Target, type II toxin-antitoxin system PemK/MazF family toxin from an archaeon: MIIMSKPKFVEGDIVYCHLPKKEKAEFMENKLSLLLIKRSYGNFNVCRITKKLWKGVLTFKITNEDLEEGKLKAIPSYVVLEDIFTVNERRFSKRKKGKLKENVLDKIKEEIRKSIV

Starting antibody Fv, with heavy (HC) and light (LC) chains each numbered sequentially: VH: DVKLVESGGGLVKLGGSLKLSCAASGFTFSVYPMSWVRQTPEKRLELVAVINGNANKTYYPDTVKGRFTISRDNAQNTLYLQMSSLKSEDTALYYCARKEVLKGRAFDYWGQGTTLTVSS VL: DVVMTQTPLSLPVSLGDQASISCRSSQSIPESIPFSGPHWYLQKPGQSPKLLIYKISNRFSGVPDRFSGSGSGTDFTLKISRVEAEDLGVYFCSQTIQLPITFGGGTKLEIK

Predicted starting complex, target first:
Amino acid sequence: MIIMSKPKFVEGDIVYCHLPKKEKAEFMENKLSLLLIKRSYGNFNVCRITKKLWKGVLTFKITNEDLEEGKLKAIPSYVVLEDIFTVNERRFSKRKKGKLKENVLDKIKEEIRKSIV
Amino acid sequence: DVKLVESGGGLVKLGGSLKLSCAASGFTFSVYPMSWVRQTPEKRLELVAVINGNANKTYYPDTVKGRFTISRDNAQNTLYLQMSSLKSEDTALYYCARKEVLKGRAFDYWGQGTTLTVSS
Amino acid sequence: DVVMTQTPLSLPVSLGDQASISCRSSQSIPESIPFSGPHWYLQKPGQSPKLLIYKISNRFSGVPDRFSGSGSGTDFTLKISRVEAEDLGVYFCSQTIQLPITFGGGTKLEIK
């Protein structure tokens, strides 16, 4: 059988995963997350996606028009840019839930760059 | 190709002032945080100042805070460092450097540097 | 401030040797913190520093695969599997976990 080489997960994918709480040895379980940057050894930097818009929190608004694949349950949704996590792909949901268009992912990366010193 | 070119260095007396410039090209300047980093005569590297892409946040280490001001003109793709109340320990080669936030805030491109010498 | 301590200060080698440079931070730098270091720079004679390795182990664009970075916690290492003449110069590590960004004191890689 010829196996077509296809990466399991790529930047821009949307998955569920558990996200660590920063100041405690606890997890936020089963959170919708954007794969922002692929790292070594199957690690990714990820942003949480939430339906809530919080005053004073840096977010990026997305809708189904911003997706290349899949659909969001809550419209609009918000990519939280202030909290970025490192998560190994072994911890992702078995199937991705969607994928952002490449140009939308690029805009998110630009927004992060602009806001941080 | 990313290019950063510093200018404005020179010889200045204790307590004097000088303004450095850095001309940037080859990237969307306004997107990236920018820094001044200096190399002392002992060859140590020290952060001098940081400014974000939006130009609304800055950082200065205590050694220069209150004496140095970083600024940028995003329309002209130029970074500045206004220095005042200069001390002998400010003698260094001053680099303009781009920060790549998504690569761990590493300085991914540096200029050639411009030299400040502070004399008594 | 986070202090970055490099060893050795000077590392004489023959071409083709493996070289190893150590960097120790005064505070832990967890791999899980995405916008942190350590990073490695090379300053060749008469040149400005150039990014070599970012965030422990990632090679910057154009950096040969004979360079590798590793480490965790407070202990980090840059390795060069076969030293070439263009690898000579001063290597700096740097942390970006907190401001001010700080650098190690440098390691001079030079020919015996």
């Amino acid at each position: 059988m010829i196996i077509m080489s296809k990466p399991k997960f790529v930047e821009g994918d949307i998955v569920y995963c558990h996200l660590p709480k920063k100041e405690k040895a606890e997890f936020m379980e089963n959170k919708l997350s954007l794969l922002l940057i692929k790292r070594s050894y199957g690690n990714f930097n990820v942003c949480r996606i939430t339906k809530k818009l919080w005053k004073g929190v840096l977010t990026f608004k997305i809708t189904n028009e911003d997706l290349e694949e899949g659909k969001l349950k809550a419209i609009p949704s918000y990519v939280v840019l202030e909290d970025i996590f490192t998560v190994n792909e072994r911890r992702f949901s078995k199937r991705k839930k969607g994928k952002l268009k490449e140009n939308v992912l690029d805009k998110i990366k630009e927004e992060i760059r602009k806001s941080i010193v | 190709d990313v290019k950063l070119v510093e200018s404005g260095g020179g010889l200045v007396k204790l307590g004097g002032s000088l303004k450095l410039s850095c001309a940037a090209s080859g990237f969307t300047f306004s997107v990236y945080p920018m820094s001044w980093v200096r190399q002392t005569p002992e060859k140590r590297l020290e952060l001098v100042a940081v400014i974000n892409g939006n130009a609304n946040k800055t950082y200065y280490p205590d050694t220069v805070k209150g004496r140095f001001t970083i600024s940028r003109d995003n329309a002209q793709n130029t970074l500045y460092l206004q220095m005042s109340s200069l001390k002998s320990e400010d003698t260094a080669l001053y680099y303009c450097a781009r920060k790549e936030v998504l690569k761990g805030r590493a300085f991914d491109y540096w200029g050639q540097g411009t030299t400040l010498t502070v004399s008594s | 401030d986070v202090v970055m301590t490099q060893t050795p200060l000077s590392l004489p080698v023959s071409l083709g040797d493996q070289a190893s440079i150590s960097c120790r931070s005064s505070q832990s730098i967890p791999e899980s913190i995405p916008f942190s270091g350590p990073h490695w720079y090379l300053q060749k004679p008469g040149q400005s520093p150039k990014l070599l390795i970012y965030k422990i182990s990632n090679r910057f664009s154009g950096v040969p695969d004979r360079f590798s970075g590793s480490g965790s916690g407070t202990d980090f290492t840059l390795k060069i599997s076969r030293v070439e003449a263009e690898d000579l110069g001063v290597y700096f590590c740097s942390q970006t976990i907190q401001l001010p960004i700080t650098f190690g004191g440098g390691t001079k890689l030079e020919i015996k």

All structures and binding effects described here are computational predictions, not experimental measurements.

## Mutant 1: HC N52L

HC Asn52, in CDR-H2, hydrogen-bonds to the backbone of target Lys114 and packs against target Val117. The N52L change is predicted to hurt binding. The mutant cannot be placed reliably on the target. Leucine is similar in size but has no polar group, so losing the hydrogen bond is a likely cause.

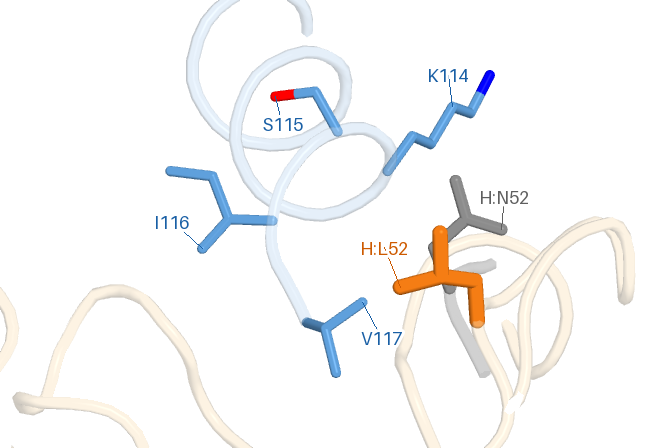
HC N52L with target Lys114 to Val117, showing the old side chain in gray, the new one in orange and the target in blue. In every panel, a dashed line is a polar contact in that particular model; some don't hold up in repeat predictions, and the text doesn't count them.

## Mutant 2: HC G53D

HC Gly53, in CDR-H2, only grazes target Lys114. The G53D variant's predicted engagement with the target fades. No dependable binding mode emerges. Although aspartate could in principle pair with lysine, the loop may need glycine's small size or backbone freedom.

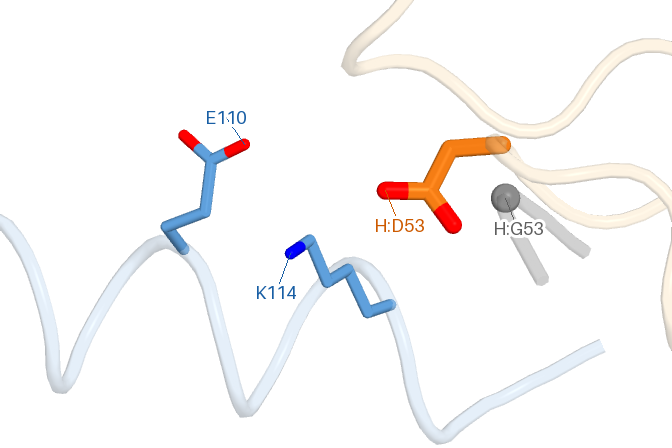
HC G53D with target Glu110 and Lys114.

## Mutant 3: HC V101S and LC S32N

HC Val101, in CDR-H3, rests against target Arg113 and Ile116, while LC Ser32, in CDR-L1, makes a backbone hydrogen bond with target Thr86. Compared with the running best, V101S with S32N produces looser predicted binding. The modelled placement is uncertain. Serine would give up valine's nonpolar packing, but either mutation could be responsible.

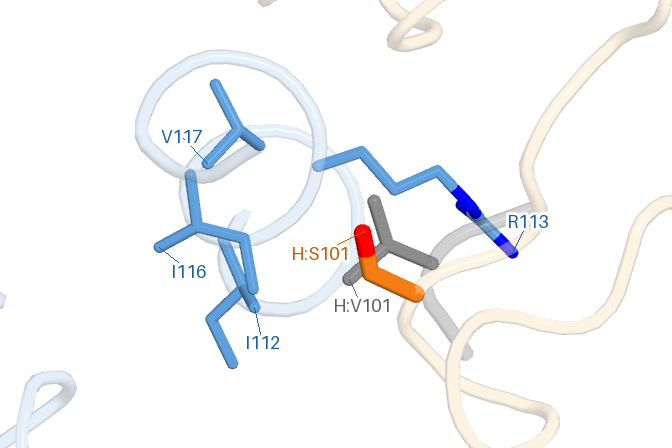
HC V101S with target Ile112, Arg113, Ile116 and Val117.

## Mutant 4: HC Y32H

HC Tyr32, in CDR-H1, lies against target Arg113. For Y32H, the computed verdict is neutral. Histidine only brushes the arginine, and LC Phe35 loses contact with target Ile112, suggesting that neither contact is decisive. Tyrosine is retained.

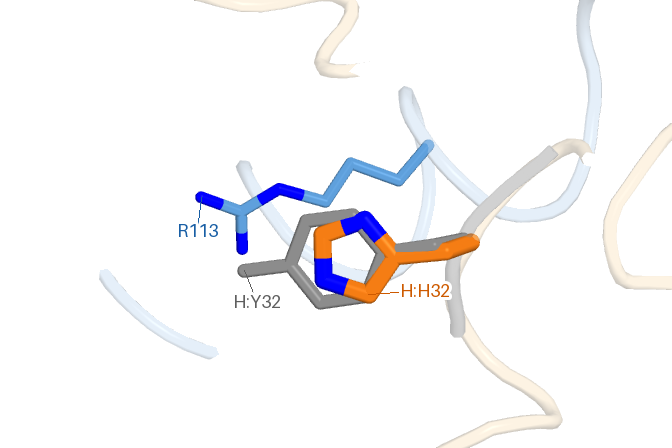
HC Y32H with target Arg113.

## Mutant 5: LC L99A

LC Leu99, in CDR-L3, makes marginal contact with target Val117. The L99A change is predicted to be neutral for binding. Alanine has no consistent target contact, while HC Lys99 now packs against Val117. The leucine probably contributes little, and the running best is unchanged.

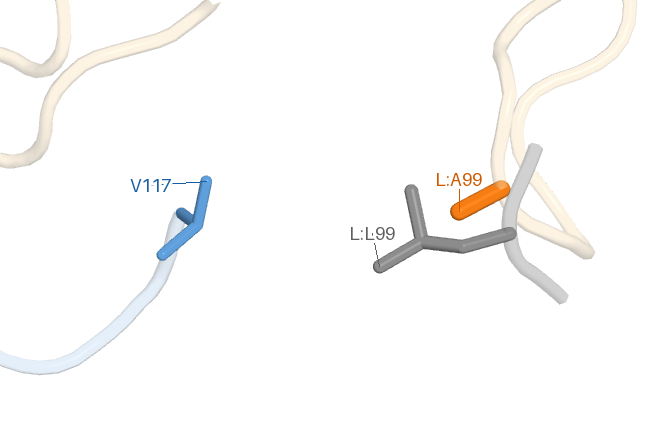
LC L99A with target Val117.

## Mutant 6: HC V101M

This mutation replaces HC Val101, which contacts target Arg113 and Ile116, on its own. The V101M variant's modelled engagement with the target weakens. No reliable complex is obtained. Methionine is nonpolar but longer and more flexible, so this result and the serine mutant are both consistent with a site that prefers a compact, branched side chain.

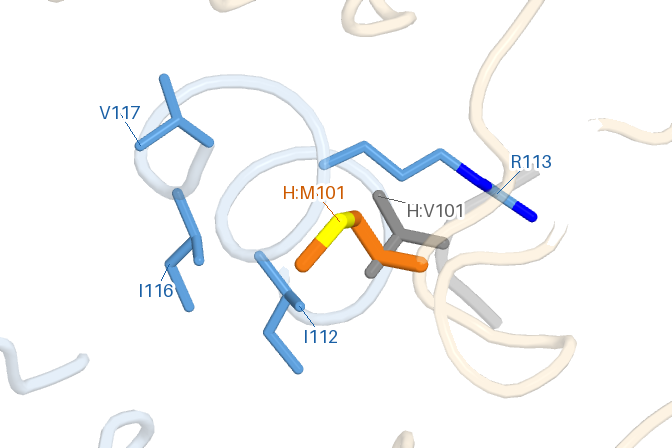
HC V101M with target Ile112, Arg113, Ile116 and Val117.

## Mutant 7: HC Y32Q and HC G53R

HC Tyr32 packs against target Arg113, and HC Gly53 lightly touches target Lys114. Relative to the running best, Y32Q with G53R produces looser predicted binding. The mutant has no well-defined position on the target. Poor results with both aspartate and arginine at HC 53 suggest a problem of space or backbone shape rather than charge, although losing the ring at HC 32 may also contribute.

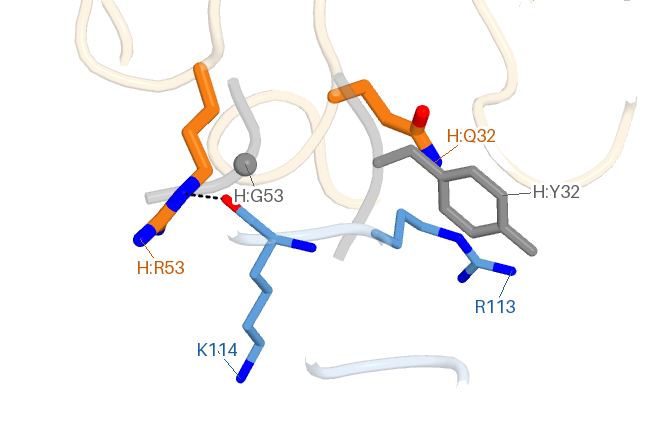
HC G53R and HC Y32Q with target Arg113 and Lys114.

## Mutant 8: HC E100Y

HC Glu100, in CDR-H3, forms a salt bridge with target Arg113. Looking at E100Y, the predicted verdict is unfavorable. Its binding mode is unresolved. Tyrosine can stack against arginine but cannot offset its charge, which probably matters here.

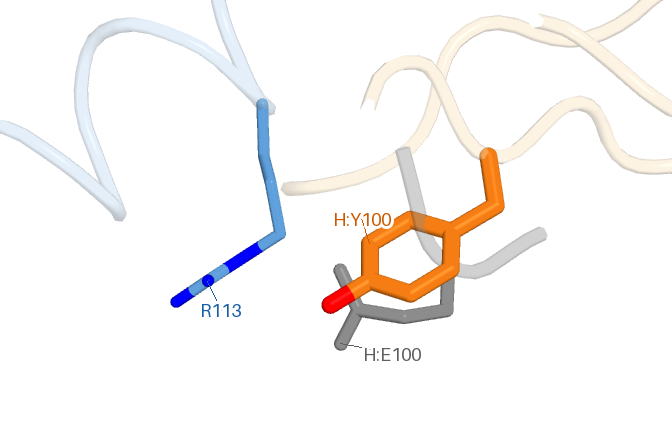
HC E100Y with target Arg113.

## Mutant 9: HC V50Y and LC P34S

HC Val50, in CDR-H2, contacts target Val117, and LC Pro34, in CDR-L1, contacts target Ile84. Together, V50Y and P34S are predicted to hurt binding. No trustworthy placement is found. Tyrosine may crowd the target's C-terminus, and serine may loosen CDR-L1 and reduce nonpolar contact, but these effects cannot be separated.

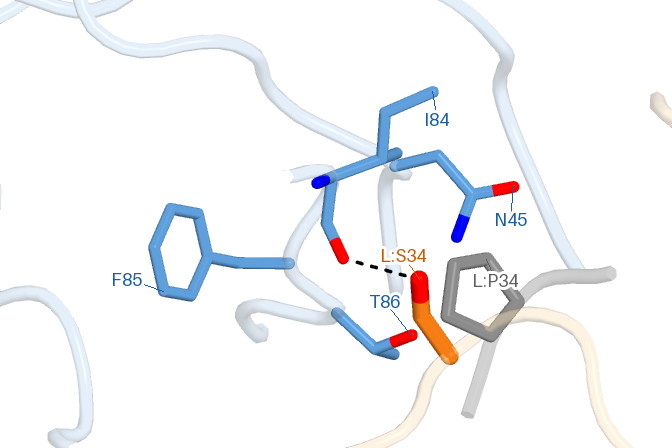
LC P34S with target Asn45, Ile84, Phe85 and Thr86.

## Mutant 10: HC N54Y

HC Asn54, in CDR-H2, packs against target Lys114 and hydrogen-bonds to its backbone. The N54Y variant's predicted engagement with the target intensifies greatly, and it becomes the running best.

Tyr54 hydrogen-bonds to target Glu111, lies against Glu111, Lys114 and Ser115, and makes a backbone-to-backbone hydrogen bond with Lys114. HC Asn52 gains packing and a hydrogen bond at target Ser115 but loses contact with Val117, against which HC Lys99 now packs. LC Phe35 loses contact with target Ile112. The gain probably arises because the ring covers more of the target's C-terminal helix while its hydroxyl can reach an acidic partner.

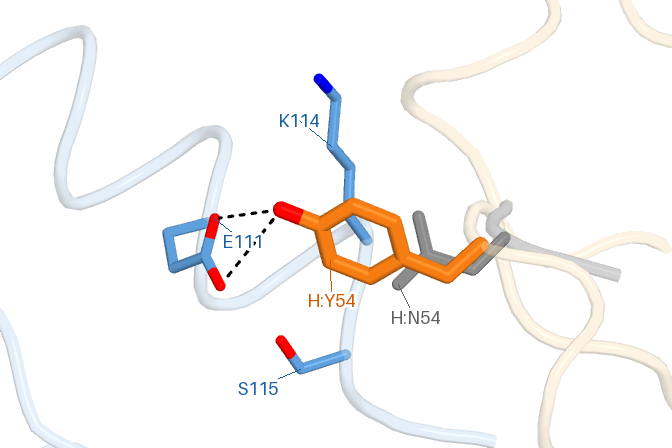
HC N54Y with target Glu111, Lys114 and Ser115.

## Mutant 11: HC P33F and LC F35I

In the running best, HC Pro33 of CDR-H1 sits against target Arg113, and LC Phe35 of CDR-L1 against target Ile37 and Ile84. By comparison, P33F with F35I produces much looser predicted binding. The complex cannot be modelled with confidence. Phenylalanine may be too bulky beside the helix, or isoleucine too short to span the nonpolar patch; neither is tested alone.

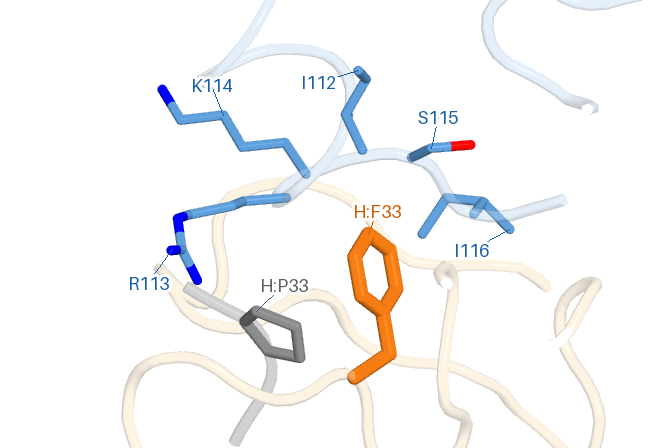
HC P33F with target Ile112 to Ile116.

## Mutant 12: LC P38L

LC Pro38, in CDR-L1, has no persistent contact with the target. For P38L, the computed verdict is favorable, and the mutation joins N54Y in the running best.

Leucine makes no persistent contact either. Elsewhere, HC Arg105 gains a hydrogen bond to the backbone of target Val117, LC Phe35 regains target Ile112, and HC Lys99 stops packing against Val117. LC Lys55 also approaches target Arg39, a potentially repulsive pairing. The benefit appears indirect, perhaps because removing proline lets the loops settle differently.

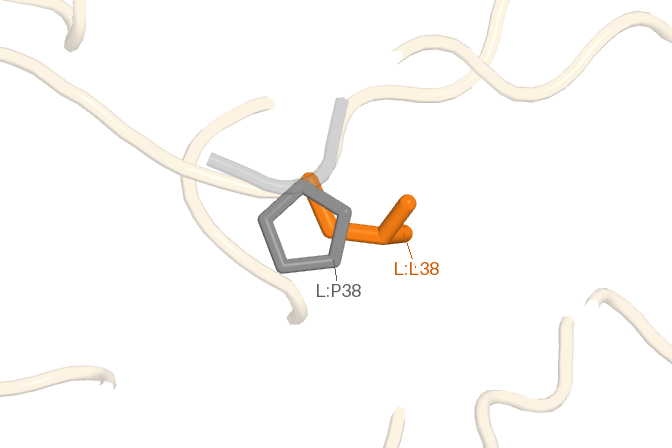
LC P38L, with no target residue near enough to be drawn.

## Mutant 13: HC K99L and LC S36A

HC Lys99, in CDR-H3, hydrogen-bonds to the backbone of target Val117, whereas LC Ser36, in CDR-L1, has no lasting target contact. Together, K99L and S36A are predicted to help binding, and both enter the running best.

Neither new residue consistently touches the target. However, HC Lys57 now packs against target Val117, LC Pro34 makes a backbone hydrogen bond with target Arg39, and LC Phe35 reaches target Ile116. Better seating of the loops may outweigh the lost hydrogen bond, but neither mutation can be credited individually.

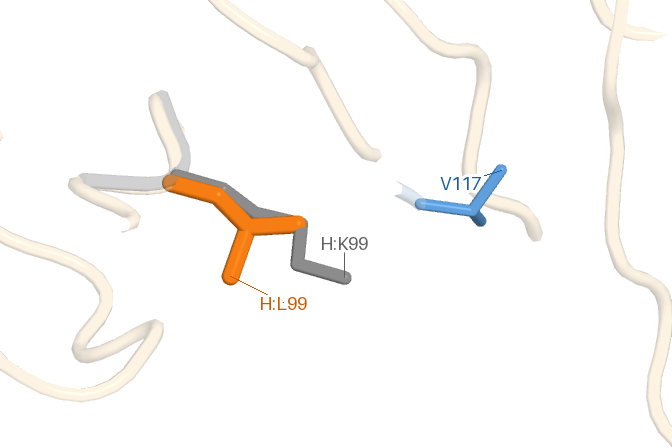
HC K99L with target Val117.

## Mutant 14: HC E100A

HC Glu100 still forms its salt bridge with target Arg113 in the running best. The E100A variant's predicted engagement with the target fades. Alanine makes no stable contact, and new packing of HC Asn52 against target Ser115 does not compensate. Since small and large uncharged replacements both fare worse, the negative charge is probably what counts.

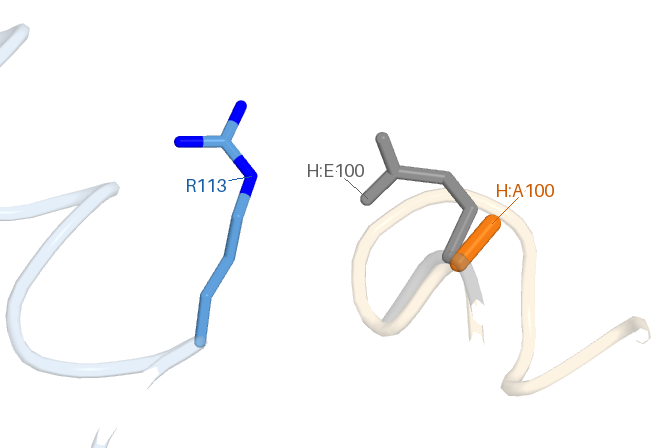
HC E100A with target Arg113.

## Mutant 15: HC L102P

HC Leu102, in CDR-H3, packs against target Ile37, Lys109 and Arg113 and makes a backbone hydrogen bond with target Arg39. Compared with the running best, L102P produces far looser predicted binding.

Proline keeps these contacts except that with Lys109. HC Lys57 loses target Val117, while HC Pro33 gains target Arg113. These modest shifts do not fully explain so large a drop; proline's shorter reach and constrained backbone may both contribute.

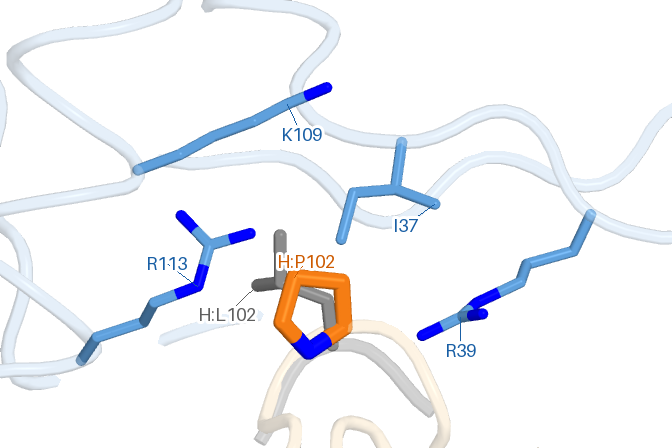
HC L102P with target Ile37, Arg39, Lys109 and Arg113.

## Final design and target preferences

The best design carries HC N54Y, HC K99L, LC S36A and LC P38L. It is predicted to bind far better than the starting antibody, through a confidently modelled interface.

Final sequence: VH: DVKLVESGGGLVKLGGSLKLSCAASGFTFSVYPMSWVRQTPEKRLELVAVINGYANKTYYPDTVKGRFTISRDNAQNTLYLQMSSLKSEDTALYYCARLEVLKGRAFDYWGQGTTLTVSS VL: DVVMTQTPLSLPVSLGDQASISCRSSQSIPESIPFAGLHWYLQKPGQSPKLLIYKISNRFSGVPDRFSGSGSGTDFTLKISRVEAEDLGVYFCSQTIQLPITFGGGTKLEIK

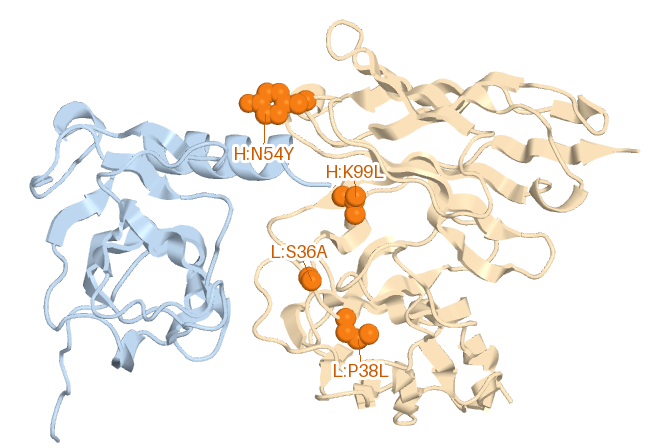
The final complex, with the target in pale blue, the binder in pale orange and the mutated side chains as orange spheres.

The predictions favor a binder that grips the target's C-terminal helix and tail, Lys109 to Val117, together with the neighboring surface around Ile37, Arg39 and Ile84. Along the helix, they favor tyrosine at HC 54 to cover target Glu111, Lys114 and Ser115, asparagine at HC 52 to hydrogen-bond to the backbone, and glycine at HC 53. Target Arg113 is best served by an acidic residue at HC 100, with compact valine at HC 101 and leucine at HC 102 packing alongside. HC 32 tolerates histidine, and LC 99 alanine.

HC Pro33, HC Val50, LC Ser32, LC Pro34 and LC Phe35 are worth retaining, although each is tested only in a double mutant. Nonpolar residues without steady target contact are also favored: leucine at LC 38, and leucine at HC 99 paired with alanine at LC 36. The predictions argue against removing the charge at HC 100 or the polar group at HC 52, adding a charged side chain at HC 53, lengthening HC 101, or placing proline at HC 102.